# Mutating a minibinder against 6-carboxy-5,6,7,8-tetrahydropterin synthase

The starting design was a 93-residue minibinder, modelled against 6-carboxy-5,6,7,8-tetrahydropterin synthase from Alphaproteobacteria.

Starting design: GRHPALSEREALRVMAIAVAHEARLSGDARLENPDGEPLTRDELRRAVRAYAREREYAAEDPELAREALDELRKYLSERQLRALERQYEEYVR

Target sequence: MRIVKSMSFDAAHFLDHDPEARPYARLHGHSFKMEVVIDGEPQEETGWVVDFGDVAEALQDLHDALDHRLLNEVEGLERPTLENICQWAAKKLKARFPGLAEVRVSRPSNGETCIYTV

Structure prediction before any mutation:
Amino acid sequence: MRIVKSMSFDAAHFLDHDPEARPYARLHGHSFKMEVVIDGEPQEETGWVVDFGDVAEALQDLHDALDHRLLNEVEGLERPTLENICQWAAKKLKARFPGLAEVRVSRPSNGETCIYTV
Amino acid sequence: GRHPALSEREALRVMAIAVAHEARLSGDARLENPDGEPLTRDELRRAVRAYAREREYAAEDPELAREALDELRKYLSERQLRALERQYEEYVR
Repeated sequence: MRIVKSMSFDAAHFLDHDPEARPYARLHGHSFKMEVVIDGEPQEETGWVVDFGDVAEALQDLHDALDHRLLNEVEGLERPTLENICQWAAKKLKARFPGLAEVRVSRPSNGETCIYTV
Repeated sequence: GRHPALSEREALRVMAIAVAHEARLSGDARLENPDGEPLTRDELRRAVRAYAREREYAAEDPELAREALDELRKYLSERQLRALERQYEEYVR
């Protein structure tokens, strides 16, 4: 059984490593979506794989670290690619949710999604 | 009271917050000068410095604050300056 919980956050970042870049960079902002996928069996006493409220609480902590921030200044996200955001989030969630199967981070306006299989 | 000053790093963060807030509404945003051209890294650095100076002098030396604001206006539209003001107020709360 797999459950999915999502959240959105809005953040800015620099484009500072483009090999075709002129000697300049731009501050860009995007609306991001994060999805976490947890695999497991429903518990006999509750019927849940895990409590969605616990997942929501953990995602709120990640939201508060990322939302309305310059991502380049978040510890561990000095180069804030979608891939790095996925891995950063998985690292923070894995101990609490051993069944964590995927983290997905997207920029929906660009049609871009990274899926990290834990 | 007091108008809290911002370091250059904090000034950049407030500008990033303003851009992130705009991106919530439209999906994407970027800093653009009054002519609609995106800022270079050097222009962004100068804008951040000007903003930090404006916040430093806002209560103590209005003439220096005005000069810094005039410099900042070279890099940000009036719309973006109003957005920046709103996000500053949230940031220092």

The binder's first helix lay across the site. At one end, its R9 and R13 formed salt bridges with target E73, while its L12 and A16 rested on target L70. Farther along, binder A20, A23 and R24 met the target strands bearing D10, A11, G29 and H30. The following loop hydrogen-bonded to the target's backbone, and the second helix reached target F14 and Y24.

All structures here were computed, and every effect on binding is a prediction rather than a measurement. Each step mutated the best design so far and was compared with it.

## Step 1: A29G

Binder A29, in the loop, shared a backbone hydrogen bond with target G29. Changing it to glycine was strongly disfavored by the calculation, and the variant could not be placed reliably on the target. Glycine can make the same bond, so the likely cost was extra flexibility in the loop.

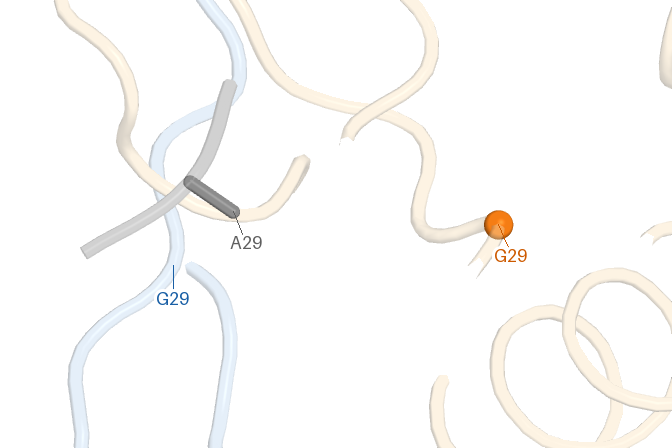
A29G overlaid on the earlier pose near target G29, with the old side chain gray, the new residue orange and the target's residues blue. In every panel, a dashed line is a polar contact in that particular model; the text counts only contacts that most of the models share.

## Step 2: R41D

Binder R41, in the second helix, leaned on target Y24, and aspartate reversed its charge. The variant ranked better and became the best design so far. D41 only grazed target P23 and R26. A negative charge probably suited the neighborhood of the positive R26 better than arginine had.

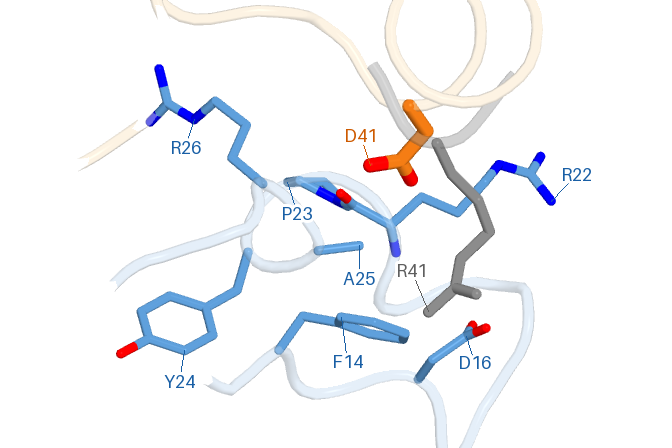
R41D beside target P23, Y24 and R26.

## Step 3: M15F/R24M

In the first helix, binder M15 brushed target L27, while binder R24 lay against target D10 and formed a salt bridge with it. The double mutant was predicted to bind better, and both mutations were carried forward with R41D.

F15 still made little contact with target L27, but M24 spanned target D10 and H68. Binder R13 settled against target E73, while binder L31 eased away from target L27. Methionine's flexible, nonpolar chain may have repaid the lost salt bridge, though neither mutation was tested alone.

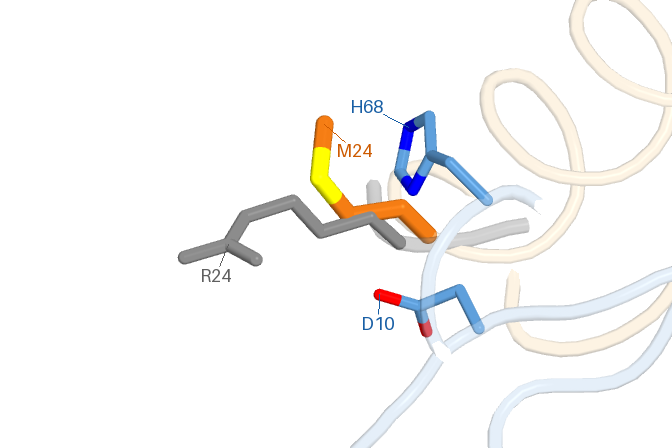
R24M with target D10 and H68.

## Step 4: M24V/L31A

This step shortened binder M24, which touched target D10 and H68, and loop residue L31, which skimmed target L27. The pair ranked far worse and gave no dependable binding pose. Valine has less reach than methionine and suits helices less well, while leucine may have supported the loop. Either change could have been responsible.

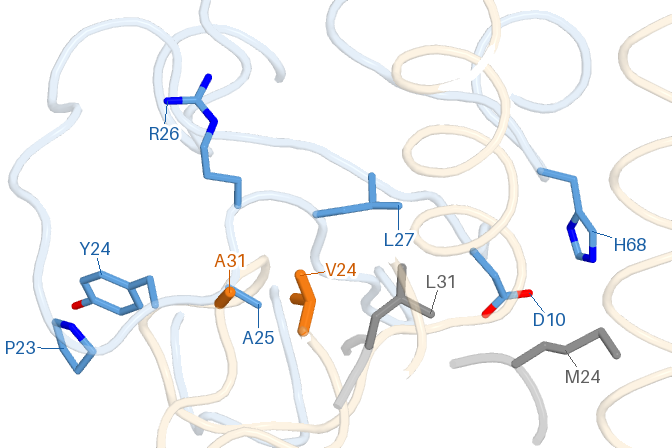
M24V/L31A overlaid on the earlier pose, with target D10, L27 and H68.

## Step 5: D41L

Leucine replaced binder D41, which had only a glancing contact with target R26. The modelled interaction became much weaker, so aspartate stayed.

L41 reached target F14 and binder P38 met target R26, but binder R13 lost its packing against target E73, and binder H21 lost a hydrogen bond to target H68. Aspartate had now outranked both arginine and leucine, suggesting that charge mattered more here than direct contact.

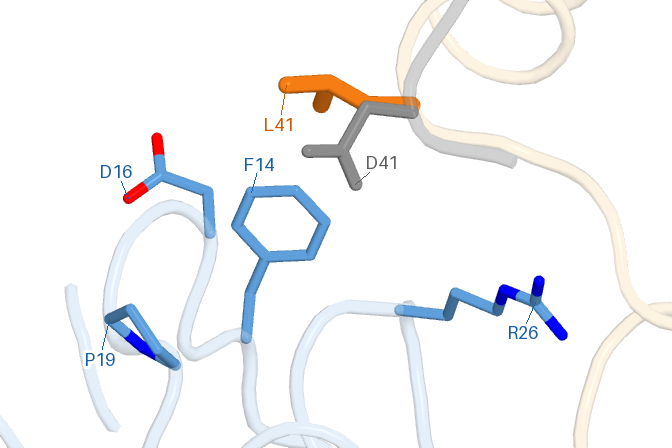
D41L near target F14, D16 and R26.

## Step 6: A20L/D28T

Binder A20 sat against target A11, and loop residue D28 by now hydrogen-bonded to target H28. Substituting leucine and threonine was predicted to weaken binding greatly, and no trustworthy complex emerged. Leucine plausibly crowded the spot where the helix approached the target strand, although its effect was not separated from that of D28T.

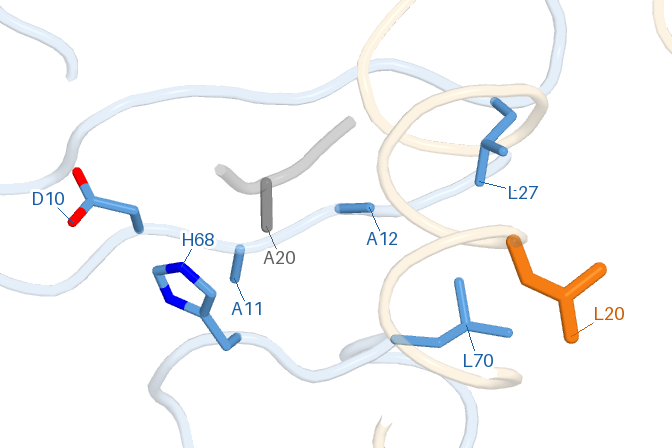
A20L overlaid on the earlier pose, among target D10, A11, A12 and H68.

## Step 7: A16T

Binder A16, in the first helix, rested on target L70. With threonine there, the design ranked worse.

T16 touched both R69 and L70 of the target, but its neighbors rearranged. Binder R13 gave up its salt bridge to target E73, bonded to the backbone of target H68 and came close to the like-charged target R69. Binder V19 also left target H28. The branched side chain seems to have disturbed more than it added.

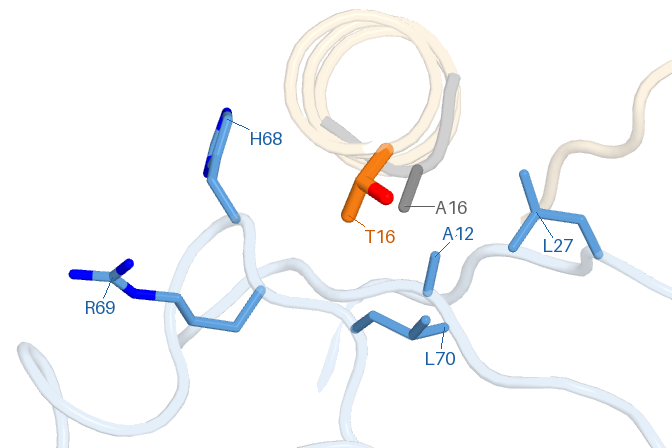
A16T beside target H68, R69 and L70.

## Step 8: A23K

Binder A23, late in the first helix, nestled against target G29 and H30. The calculation heavily disfavored lysine at this position and found no convincing placement for the binder. A long, charged side chain probably could not fit where a methyl group had lain so close to the strand.

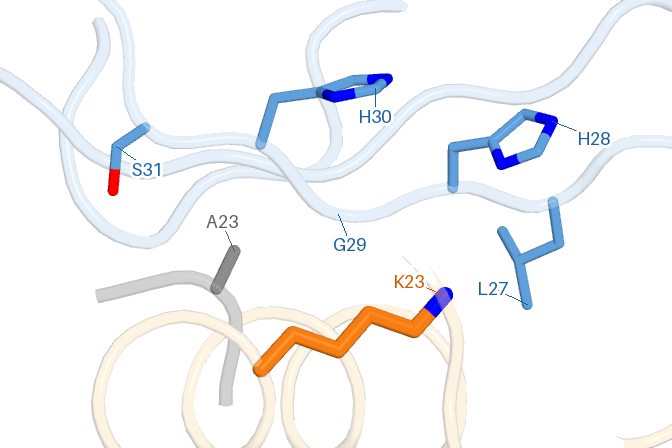
A23K with target H28, G29, H30 and S31.

## Step 9: V19A/D28H

Binder V19 contacted target A12 and H28 from the first helix, and binder D28 hydrogen-bonded to that same histidine. The variant with alanine and histidine in their places was predicted to bind far worse, and its pose was uncertain. Trimming valine may have left a hollow, or the new ring may have crowded the loop.

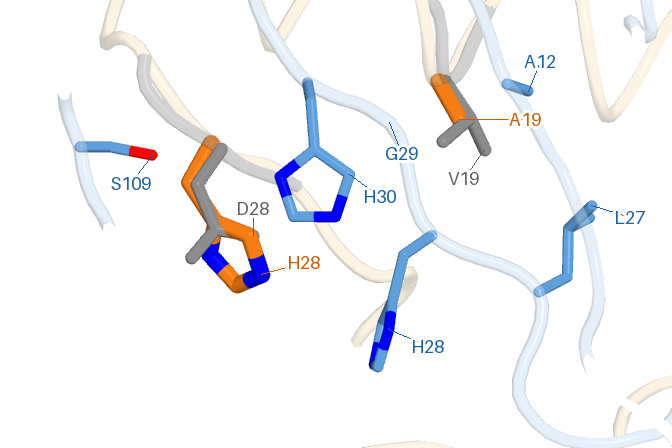
V19A/D28H around target A12, H28 and H30.

## Step 10: A20T/R30Q

Threonine replaced binder A20, next to target A11, and glutamine replaced loop residue R30, which lay along target H28. Together they weakened the modelled interaction.

Both nevertheless made new contacts. T20 touched target D10, A11 and H68 and hydrogen-bonded to the backbone of target A12, while Q30 added a hydrogen bond to target H28. However, binder I17 lost target H68, and binder V19 lost target H28. The polar gains may not have covered the lost nonpolar packing, but the cost cannot be assigned to one mutation.

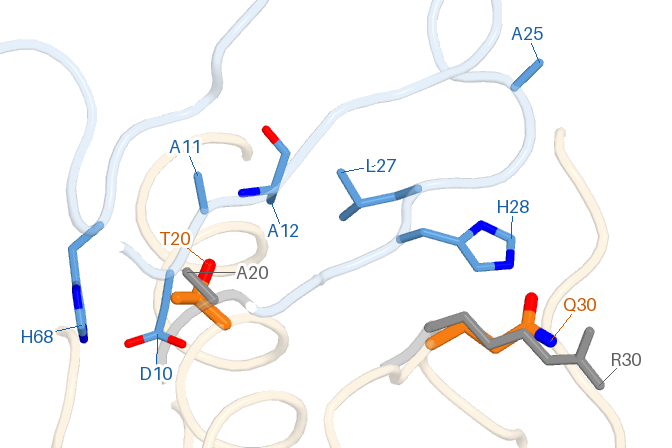
A20T/R30Q with target D10, A11, A12, H28 and H68.

## Step 11: R30W

Binder R30, still against target H28, was changed to tryptophan. The ranking was essentially unchanged, and arginine was retained. W30 kept the same contact, while binder M24 slipped off target H68. The position apparently accepted a different large side chain and did not need a positive charge.

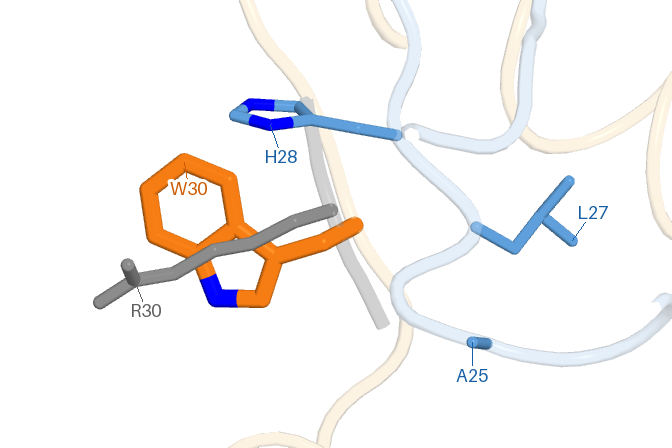
R30W near target A25, L27 and H28.

## Step 12: M24S/G27D

Binder M24 spanned target D10 and H68. In the loop, the backbone of binder G27 hydrogen-bonded to target S109 and to the backbone of target S31. Introducing serine and aspartate was disfavored by the calculation.

S24 reached only target D10. D27 kept the bond to target S31 but lost the one to S109, and binder A23 gained a bond to target S31. Shorter reach at position 24 or strain from replacing the loop glycine could explain the result.

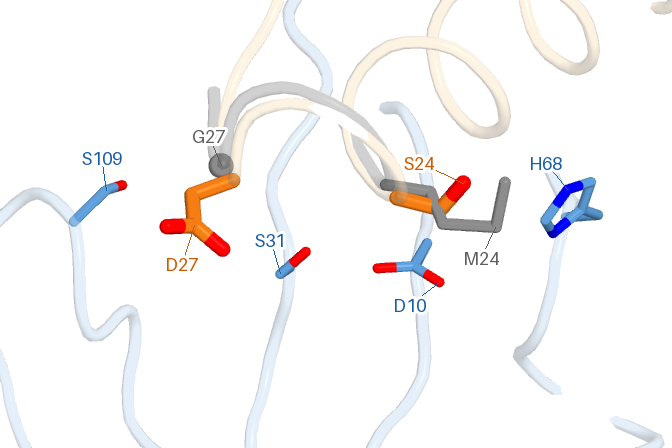
M24S/G27D with target D10, S31, H68 and S109.

## Step 13: D28A

Alanine removed the carboxylate through which binder D28 hydrogen-bonded to target H28. Predicted binding stayed about the same, and the mutation was not kept. A28 made only faint contact with target G29, H30 and S109. The hydrogen bond thus looked dispensable, so its loss alone was unlikely to explain steps 6 and 9.

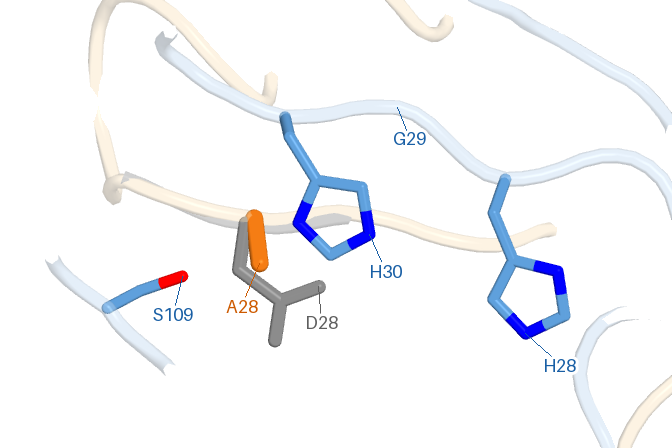
D28A near target H28, G29, H30 and S109.

## Step 14: I17R

Binder I17, in the first helix, pressed against target H68. Arginine there was predicted to strengthen binding, and it joined M15F/R24M/R41D in the best design so far.

R17 still lay on target H68, while binder M24 lost that contact and binder L44 lost one with target L27. These contacts do not explain the gain. One possibility is that arginine kept the packing through its long stem while offering water a charged tip.

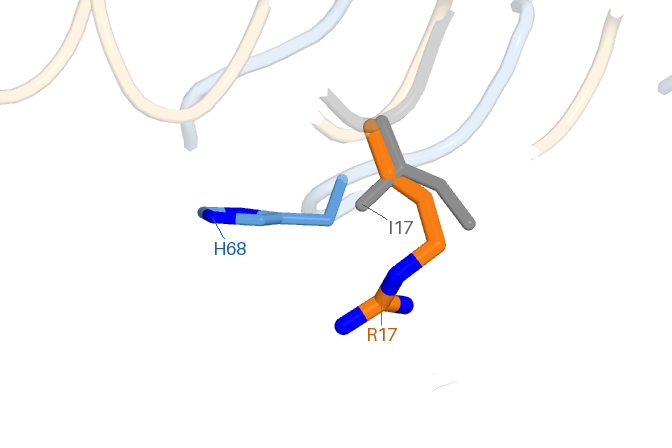
I17R beside target H68.

## Step 15: M24R/A29G

Binder M24, now touching only target D10, reverted to arginine. Binder A29, backbone-bonded to target G29, became glycine. This variant ranked far worse and had no reliable pose. A29G alone had done the same in step 1, making it the likelier cause, though the reversion may have contributed.

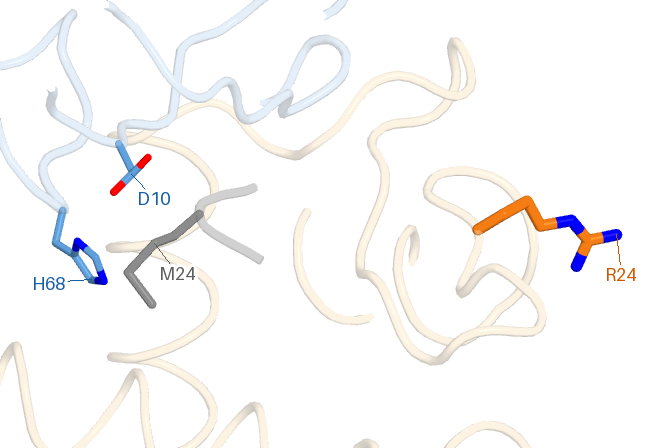
M24R overlaid on the earlier pose, with target D10 and H68.

## Step 16: M24W/R45H

Tryptophan replaced binder M24 beside target D10, and histidine replaced binder R45, which leaned on target Y24 from the second helix. The design was predicted to bind worse, and neither mutation was kept.

W24 still touched only target D10. H45 had no lasting contact with the target, although binder L44 regained target L27. The larger ring seemed to add little while a contact with the tyrosine was lost, but the two effects were not separated.

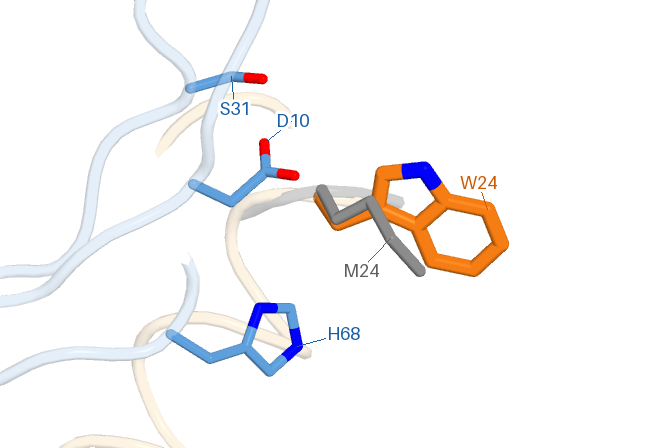
M24W near target D10, S31 and H68.

## The final design: M15F/I17R/R24M/R41D

The best design overall came from step 14. It ranked far better than the start, and its interface was modelled with confidence.

Final sequence: GRHPALSEREALRVFARAVAHEAMLSGDARLENPDGEPLTDDELRRAVRAYAREREYAAEDPELAREALDELRKYLSERQLRALERQYEEYVR

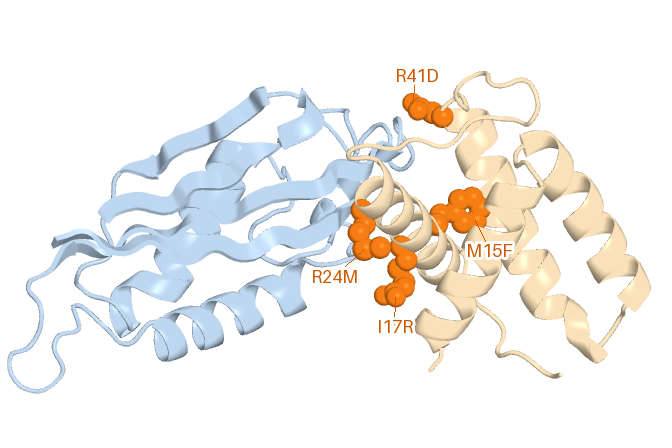
The whole final complex, with the target pale blue, the binder pale orange and the side chains that differ from the start shown as orange spheres.

## What this target wants from a binder

The predictions favor a closely seated first helix, with binder R9 and R13 pairing with target E73 and nonpolar L12 and V19 covering the surface around target L70 and H28. They favor alanine at binder positions 16, 20 and 23. Every variant that enlarged one of these ranked worse, even when it added contacts, although position 20 was only changed in pairs.

Longer side chains fit beside that face. Arginine is preferred to isoleucine at binder position 17, against target H68, which binder H21 also engages. Methionine at 24, against target D10, was introduced together with F15 and never assessed alone.

In the loop, the models favor keeping binder G27 and A29, whose backbones bond to target S31 and G29, whereas positions 28 and 30 allow some variation. On the second helix, they favor aspartate at 41, near target A25 and R26, with binder L44 and R45 resting on target Y24.

The predictions argue against bulk on the helix's close face, glycine at binder position 29, arginine or leucine at 41, and new contacts that come at the expense of existing packing or salt bridges.